The nanobody covers a surface made of a largely nonpolar helical patch, its charged rim, and neighboring strands and loops. The target is a 3'-5' exoribonuclease Rv2179c-like domain-containing protein.

Target sequence: MKVFFDTEFTGLHKNTTLISIGLVAEDGRTFYAESTEYDKSQIDEWIQKNVLDNLLLNDKRPHYNNVDWDNVRMKDSLNQISIMLSQWLAKFEKVEMWSDCLAYDWVLFCDLFGHAFRIPKNVYYIPFDISTLFKVMGIDPNINREEYVGITGTKHNALHDALVIKACYEKIMSSL

Starting nanobody: EVQLVESGGGLVQAGGSLRLSCVASGITYDLLLMAWYRQPPGNERDWVATIGILSTHYADSVKGRFTVSRDNAKNTLYLQMNSLEPEDTATYYCWDILIDIWGQGTLVTVSS

Here is the predicted structure of the unmutated complex.
């Protein structure tokens, strides 16, 4: 099972903190979570406008908004997100994680479980990056992802961006 | 206010066809990740089909009989149901997965 994911975080440095994570499985199942524990002192005007203002869940809504456990929506502590994400990933026999420019995304994913050795056992320890796939296929790795898959004018968040990553993968693979 | 409204349900004989529609109102965005679910009488809600940006997925019980499609110019999701069986009798719901909004459902009854 391929799982496509994206994160939003408080800064482009090693002391960054997770704001949100979105995952879309190959079959369309989803996991979306917003952390209650990100470092508010790192929030500048850019993060407020481009990340926080695009969040889907607010403090006045239920923390869990899932009908069938195959699709999870939650706003909670990192520990609770880790528990629920581990359970969601365990529904799949074997998982390959795919991201876009994955350096921060992969580290933040691993940090949810405390350490890279503590990620769920069915998750392959090597992550994959669609930017490398673009380069190998002779496509400009800096291509606008949404234009490449034929969408425009939508609000960006970690779940939306994970879906775009999935669509990029699908379009590239259809050309083989 | 964002709303999803299903229509096109009704009574049909086994082997017949129906086309369900799900119209999104109160929005100006594209429908990017949408699903159909169904709830048979007295049972849990079951997944039917999902449509993403470039791909579609179907439950094994409906593969080859049902087709999900979308028209973003009309903000409408469709479910074409062919070769209907009595086991397809259910209330059918559309779901916008990205914003987590459900429609109120449309009843499909398939008589033998």
């Amino acid at each position: 099972m391929k799982v496509f994911f994206d994160t939003e975080f408080t800064g482009l440095h090693k002391n960054t903190t997770l704001i949100s994570i979105g995952l879309v499985a190959e079959d369309g199942r989803t996991f979306y979570a917003e952390s209650t524990e990100y470092d508010k002192s790192q929030i500048d005007e850019w993060i407020q406008k481009n990340v926080l203002d695009n969040l889907l869940l607010n403090d006045k809504r239920p923390h869990y908004n899932n009908v069938d456990w195959d699709n999870v929506r939650m706003k909670d502590s990192l520990n609770q997100i880790s528990i629920m994400l581990s359970q969601w990933l365990a529904k799949f026999e074997k998982v390959e994680m795919w991201s876009d420019c994955l350096a921060y995304d992969w580290v933040l994913f691993c940090d949810l479980f405390g350490h890279a050795f503590r990620i769920p056992k069915n998750v392959y320890y090597i992550p994959f990056d669609i930017s490398t796939l673009f380069k190998v296929m002779g496509i400009d790795p800096n291509i606008n992802r949404e234009e490449y898959v034929g969408i425009t004018g939508t609000k960006h968040n970690a779940l939306h961006d994970a879906l775009v990553i999935k669509a990029c993968y699908e379009k590239i693979m259809s050309s083989l | 206010e964002v709303q999803l409204v299903e229509s096109g349900g009704g009574l049909v004989q086994a082997g017949g066809s129906l086309r369900l529609s799900c119209v999104a109102s109160g929005i100006t965005y594209d429908l990017l990740l949408m699903a159909w679910y169904r709830q048979p009488p007295g049972n849990e809600r079951d997944w039917v089909a999902t449509i993403g940006i470039l791909s579609t997925h179907y439950a094994d019980s409906v593969k080859g009989r049902f087709t999900v499609s979308r028209d973003n110019a009309k903000n409408t999701l469709y479910l074409q149901m062919n070769s209907l069986e009595p086991e397809d009798t259910a209330t059918y719901y559309c779901w916008d997965i990205l914003i987590d909004i459900w429609g109120q459902g449309t009843l499909v009854t398939v008589s033998s």

All structures and binding effects here are computed, not measured. Numbering is sequential along each chain, rather than by an antibody scheme, and mutations are always in the binder.

## Variant 1

Q: Binder T28 (CDR1) and G52 (CDR2) have no stable contacts, while L54 rests on target A167 and K171. What does T28D+G52E+L54M do?

A: The modelled interface improves, making this the running best. E52 lies against target L163 and forms a salt bridge with K166, despite the like-charged E170 nearby. M54 adds contact with target E170. These gains may outweigh hydrogen bonds lost by binder S55 and H57, though no mutation is isolated.

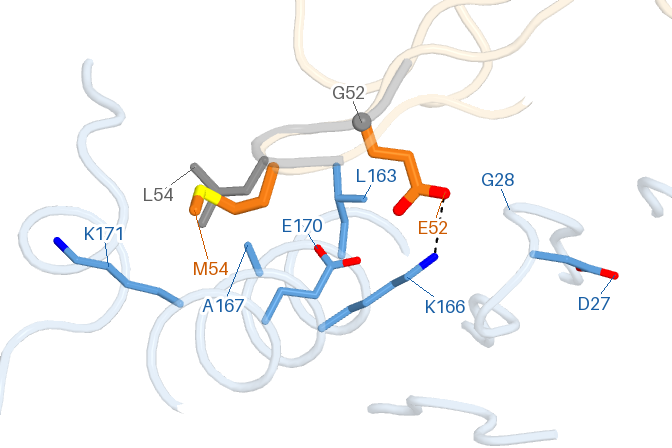
G52E+L54M near target L163, K166 and E170, with old side chains gray, new ones orange and target residues blue. Each close-up shows one of several predicted models, with close polar atoms joined by dashes; a bond that most other predictions lack is treated as absent in the text.

## Variant 2

Q: In CDR3, L98 sits against target L159, H160 and L163. How does L98F fare?

A: It ranks lower and is dropped. The ring reaches target L56 and N157 but leaves L163, possibly a poor trade of nonpolar packing.

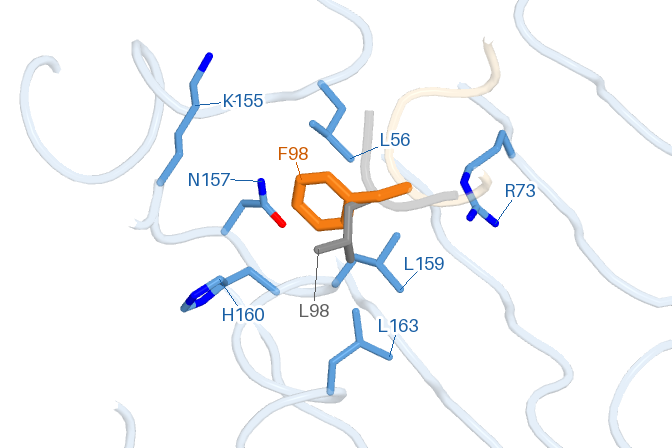
L98F beside target L56, N157, L159, H160 and L163.

## Variant 3

Q: Binder E52 pairs with target K166, I53 nestles among target V149, I151, L163, V164 and A167, and S55 hydrogen-bonds to target E170. What follows from E52L+I53L+S55A?

A: Predicted affinity is far lower, and the binder cannot be placed reliably. Removing polar partners while reshaping a nonpolar anchor may be responsible.

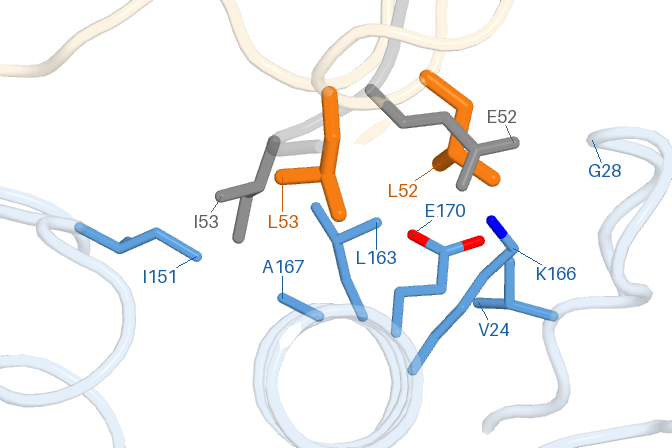
E52L+I53L near target I151, L163, K166 and A167.

## Variant 4

Q: Binder D28 has no lasting contact, E52 meets target L163 and K166, and M54 spans target A167, E170 and K171. What about D28T+E52D+M54L?

A: The combination is computed to be unfavorable. D52 keeps the salt bridge but loses packing against target K166, and L54 misses target E170. Reach may therefore matter alongside charge.

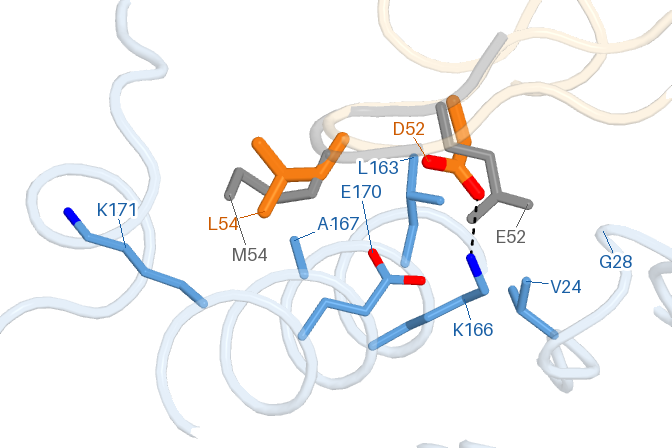
E52D+M54L beside target L163, K166, E170 and K171.

## Variant 5

Q: With D28 free of stable contacts, E52 at target K166 and I53 in the nonpolar patch, how does D28R+E52Y+I53M compare?

A: It ranks far lower, with no dependable binding geometry. Losing the acid and replacing branched isoleucine could both disrupt CDR2's fit.

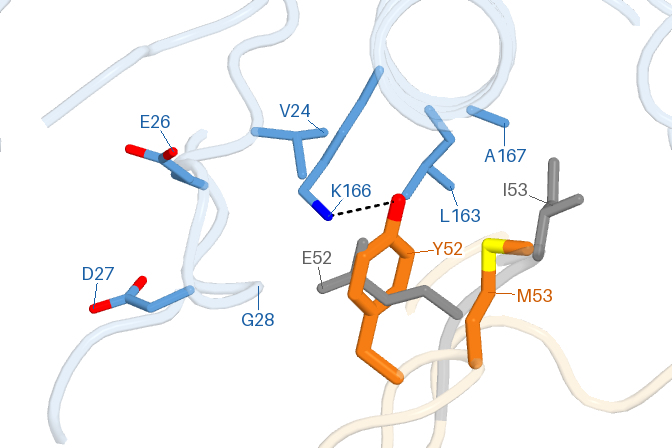
E52Y+I53M near target D27, L163, K166 and A167.

## Variant 6

Q: Binder D30 grazes target I151 and T152, and D100 grazes target R73. I97 contacts target T30 and hydrogen-bonds through its backbone to R73. What does D30P+I97V+D100W do?

A: It is predicted to stabilize the complex and becomes the running best. W100 spreads across target H63, Y64, N65, N71 and R73, while P30 meets target T154. V97 retains only the backbone bond, and binder Y37 and W95 gain contacts with target N65. The broad aromatic surface plausibly helps, but the credit belongs to the set.

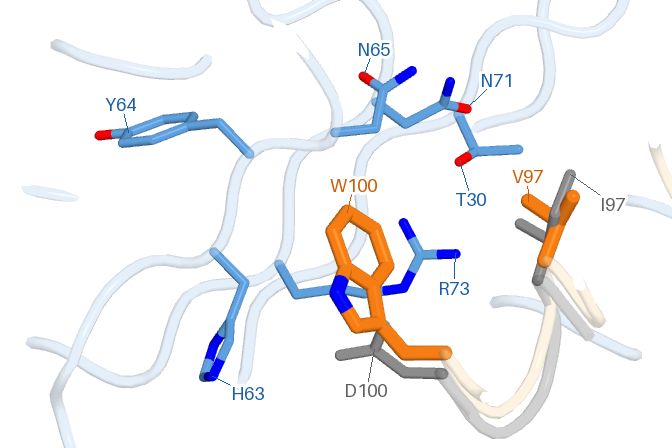
I97V+D100W beside target T30, H63, Y64, N65, N71 and R73.

## Variant 7

Q: In CDR1, Y29 only brushes target G153. What is the effect of Y29S?

A: Predicted affinity is essentially unchanged, so Y29 stays. Serine skims target G153 and T154, suggesting a peripheral position. Elsewhere, binder L32 gains target H160 while binder L98 loses target L163.

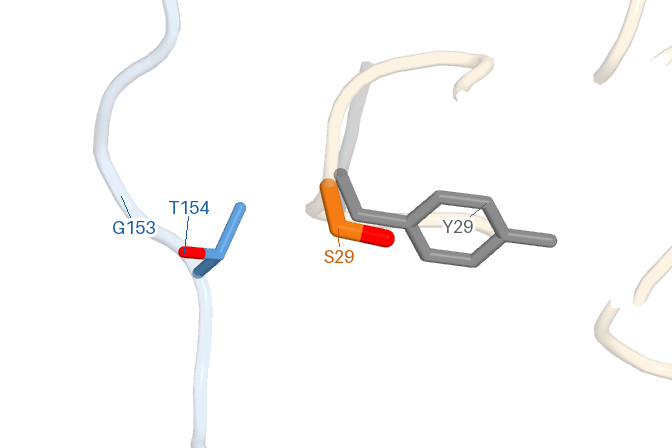
Y29S next to target G153 and T154.

## Variant 8

Q: Binder L33, also in CDR1, lightly touches target T30 and L163. How does L33M fare?

A: Predicted affinity is higher, and M33 joins the running best. It settles against target G28, T30 and L163. The longer, flexible side chain probably fills space between strand and helix.

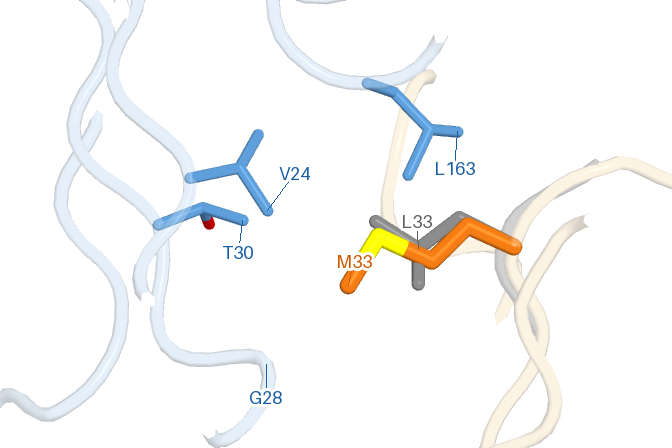
L33M among target V24, G28, T30 and L163.

## Variant 9

Q: Binder Y29 brushes target G153, L32 rests on target I151, and V97's backbone bonds to target R73. What comes of Y29T+L32H+V97L?

A: The modelled interface deteriorates sharply. Yet T29 and H32 reach target T154, H32 hydrogen-bonds to target H160, and L97 keeps the backbone bond. Binder W100 loses target N65, and burying polar histidine may be costly, but the contacts do not explain so large a drop.

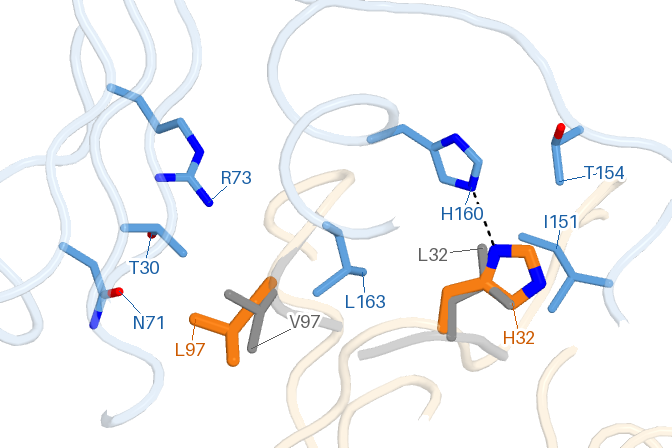
L32H+V97L near target R73, I151, T154 and H160.

## Variant 10

Q: Binder L32 contacts target I151, M33 bridges strand and helix, and E52 pairs with target K166. What does L32M+M33L+E52N do?

A: It is computed to be strongly unfavorable, leaving no trustworthy placement. Asparagine cannot form the salt bridge, and leucine undoes the gain at position 33, so both may contribute.

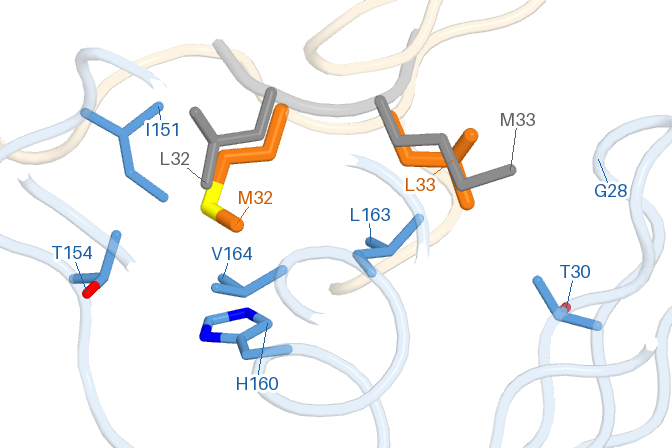
L32M+M33L near target G28, T30, I151 and L163.

## Variant 11

Q: In CDR2, H57 leans on target D27. How does H57Y compare?

A: It ranks far lower, although tyrosine hydrogen-bonds to target K166, E170 and the E26 backbone. Across the interface, binder Y37 and W95 lose target N65, and binder W100 loses target H63. The larger ring may shift the whole binder.

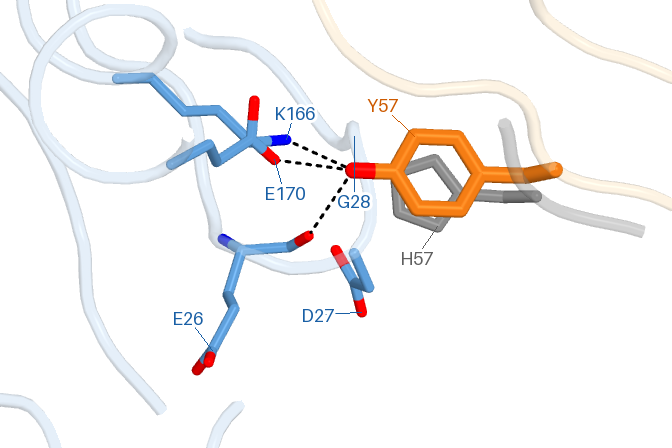
H57Y beside target E26, D27, K166 and E170.

## Variant 12

Q: Binder S55 hydrogen-bonds to target E170. What happens with S55T?

A: The ranking hardly moves, and S55 stays. Threonine replaces that bond with packing against the same residue, apparently an even exchange.

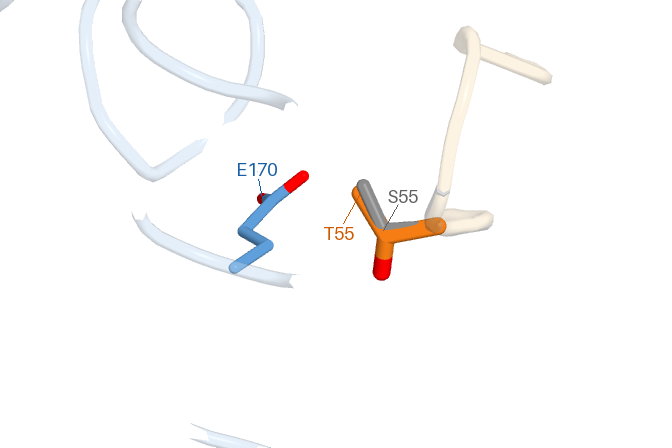
S55T next to target E170.

## Variant 13

Q: In CDR1, P30 lies against target T154. What does P30F do?

A: It is predicted to destabilize the complex. F30 contacts target I151 instead, perhaps fitting this loop less well or sacrificing proline's rigidity.

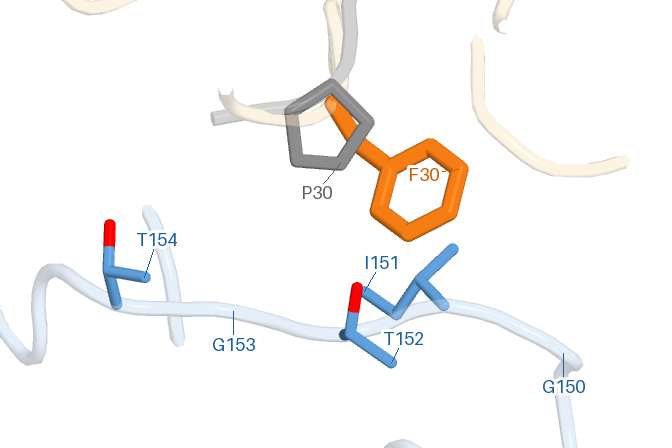
P30F along the target segment from G150 to T154.

## Variant 14

Q: Binder L98 now touches target L159 and L163. How does L98F fare in this background?

A: It is computed to be about neutral, so L98 stays. The ring adds target L56 and H160 while retaining L163, which may explain the difference from variant 2. Other contacts shift too: binder V97 loses its bond to target R73, and binder Y37 gains one to target D70.

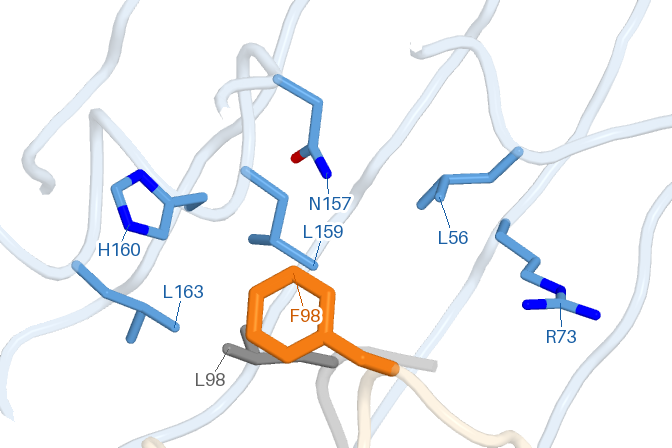
L98F among target L56, L159, H160 and L163.

## Variant 15

Q: Binder D28 skims target G153, P30 meets target T154, and M33 contacts target G28, T30 and L163. What follows from D28T+P30D+M33L?

A: Predicted affinity is lower. T28 remains peripheral, D30 hydrogen-bonds to the target T152 backbone, and L33 keeps only target L163. Reduced CDR1 packing is a likely cause, consistent with variant 8.

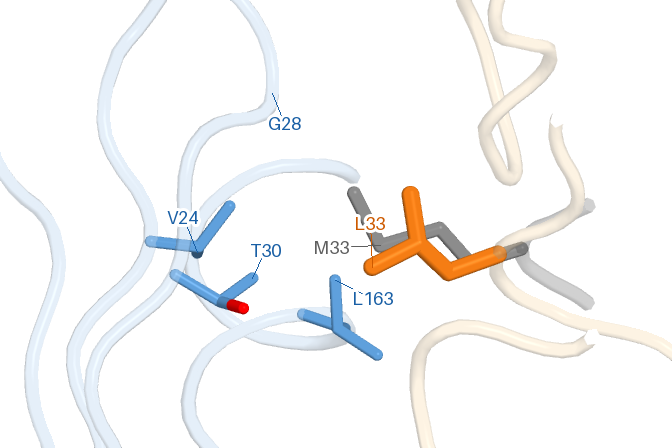
M33L near target V24, G28, T30 and L163.

## What the target favors

The overall best is variant 8, which ranks far higher than the start and carries T28D+D30P+L33M+G52E+L54M+I97V+D100W.

Final nanobody: EVQLVESGGGLVQAGGSLRLSCVASGIDYPLLMMAWYRQPPGNERDWVATIEIMSTHYADSVKGRFTVSRDNAKNTLYLQMNSLEPEDTATYYCWDVLIWIWGQGTLVTVSS

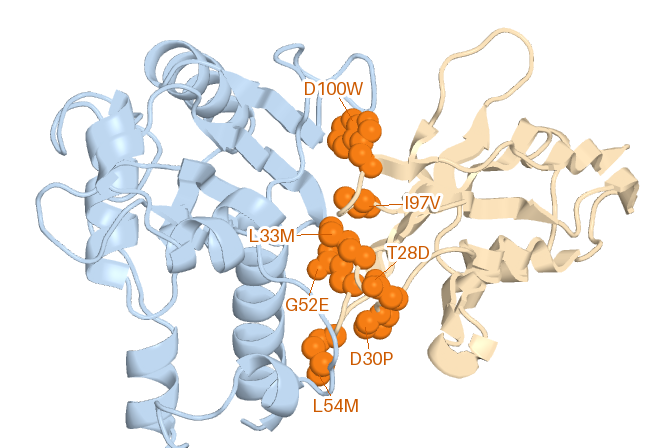
The final complex, with the target pale blue, the binder pale orange and side chains that differ from the start as orange spheres.

The predictions favor nonpolar side chains at binder L32, I53 and L98, covering the target patch around I151, L159 and L163. Binder M33 links that patch to the neighboring strand and is the only improvement isolated by a single mutation.

At the charged rim, they favor binder E52 facing target K166, flexible M54, and serine or threonine at 55. Elsewhere they favor compact P30 against target T154 and aromatic W100 around target N65, supported by binder Y37 and W95. Much of this evidence comes from combined mutations.

The predictions argue against tyrosine at binder position 57, phenylalanine at 30, and the combinations tried that replace L32, E52 or I53. Extra hydrogen bonds alone do not ensure higher predicted affinity, especially when contacts elsewhere are lost.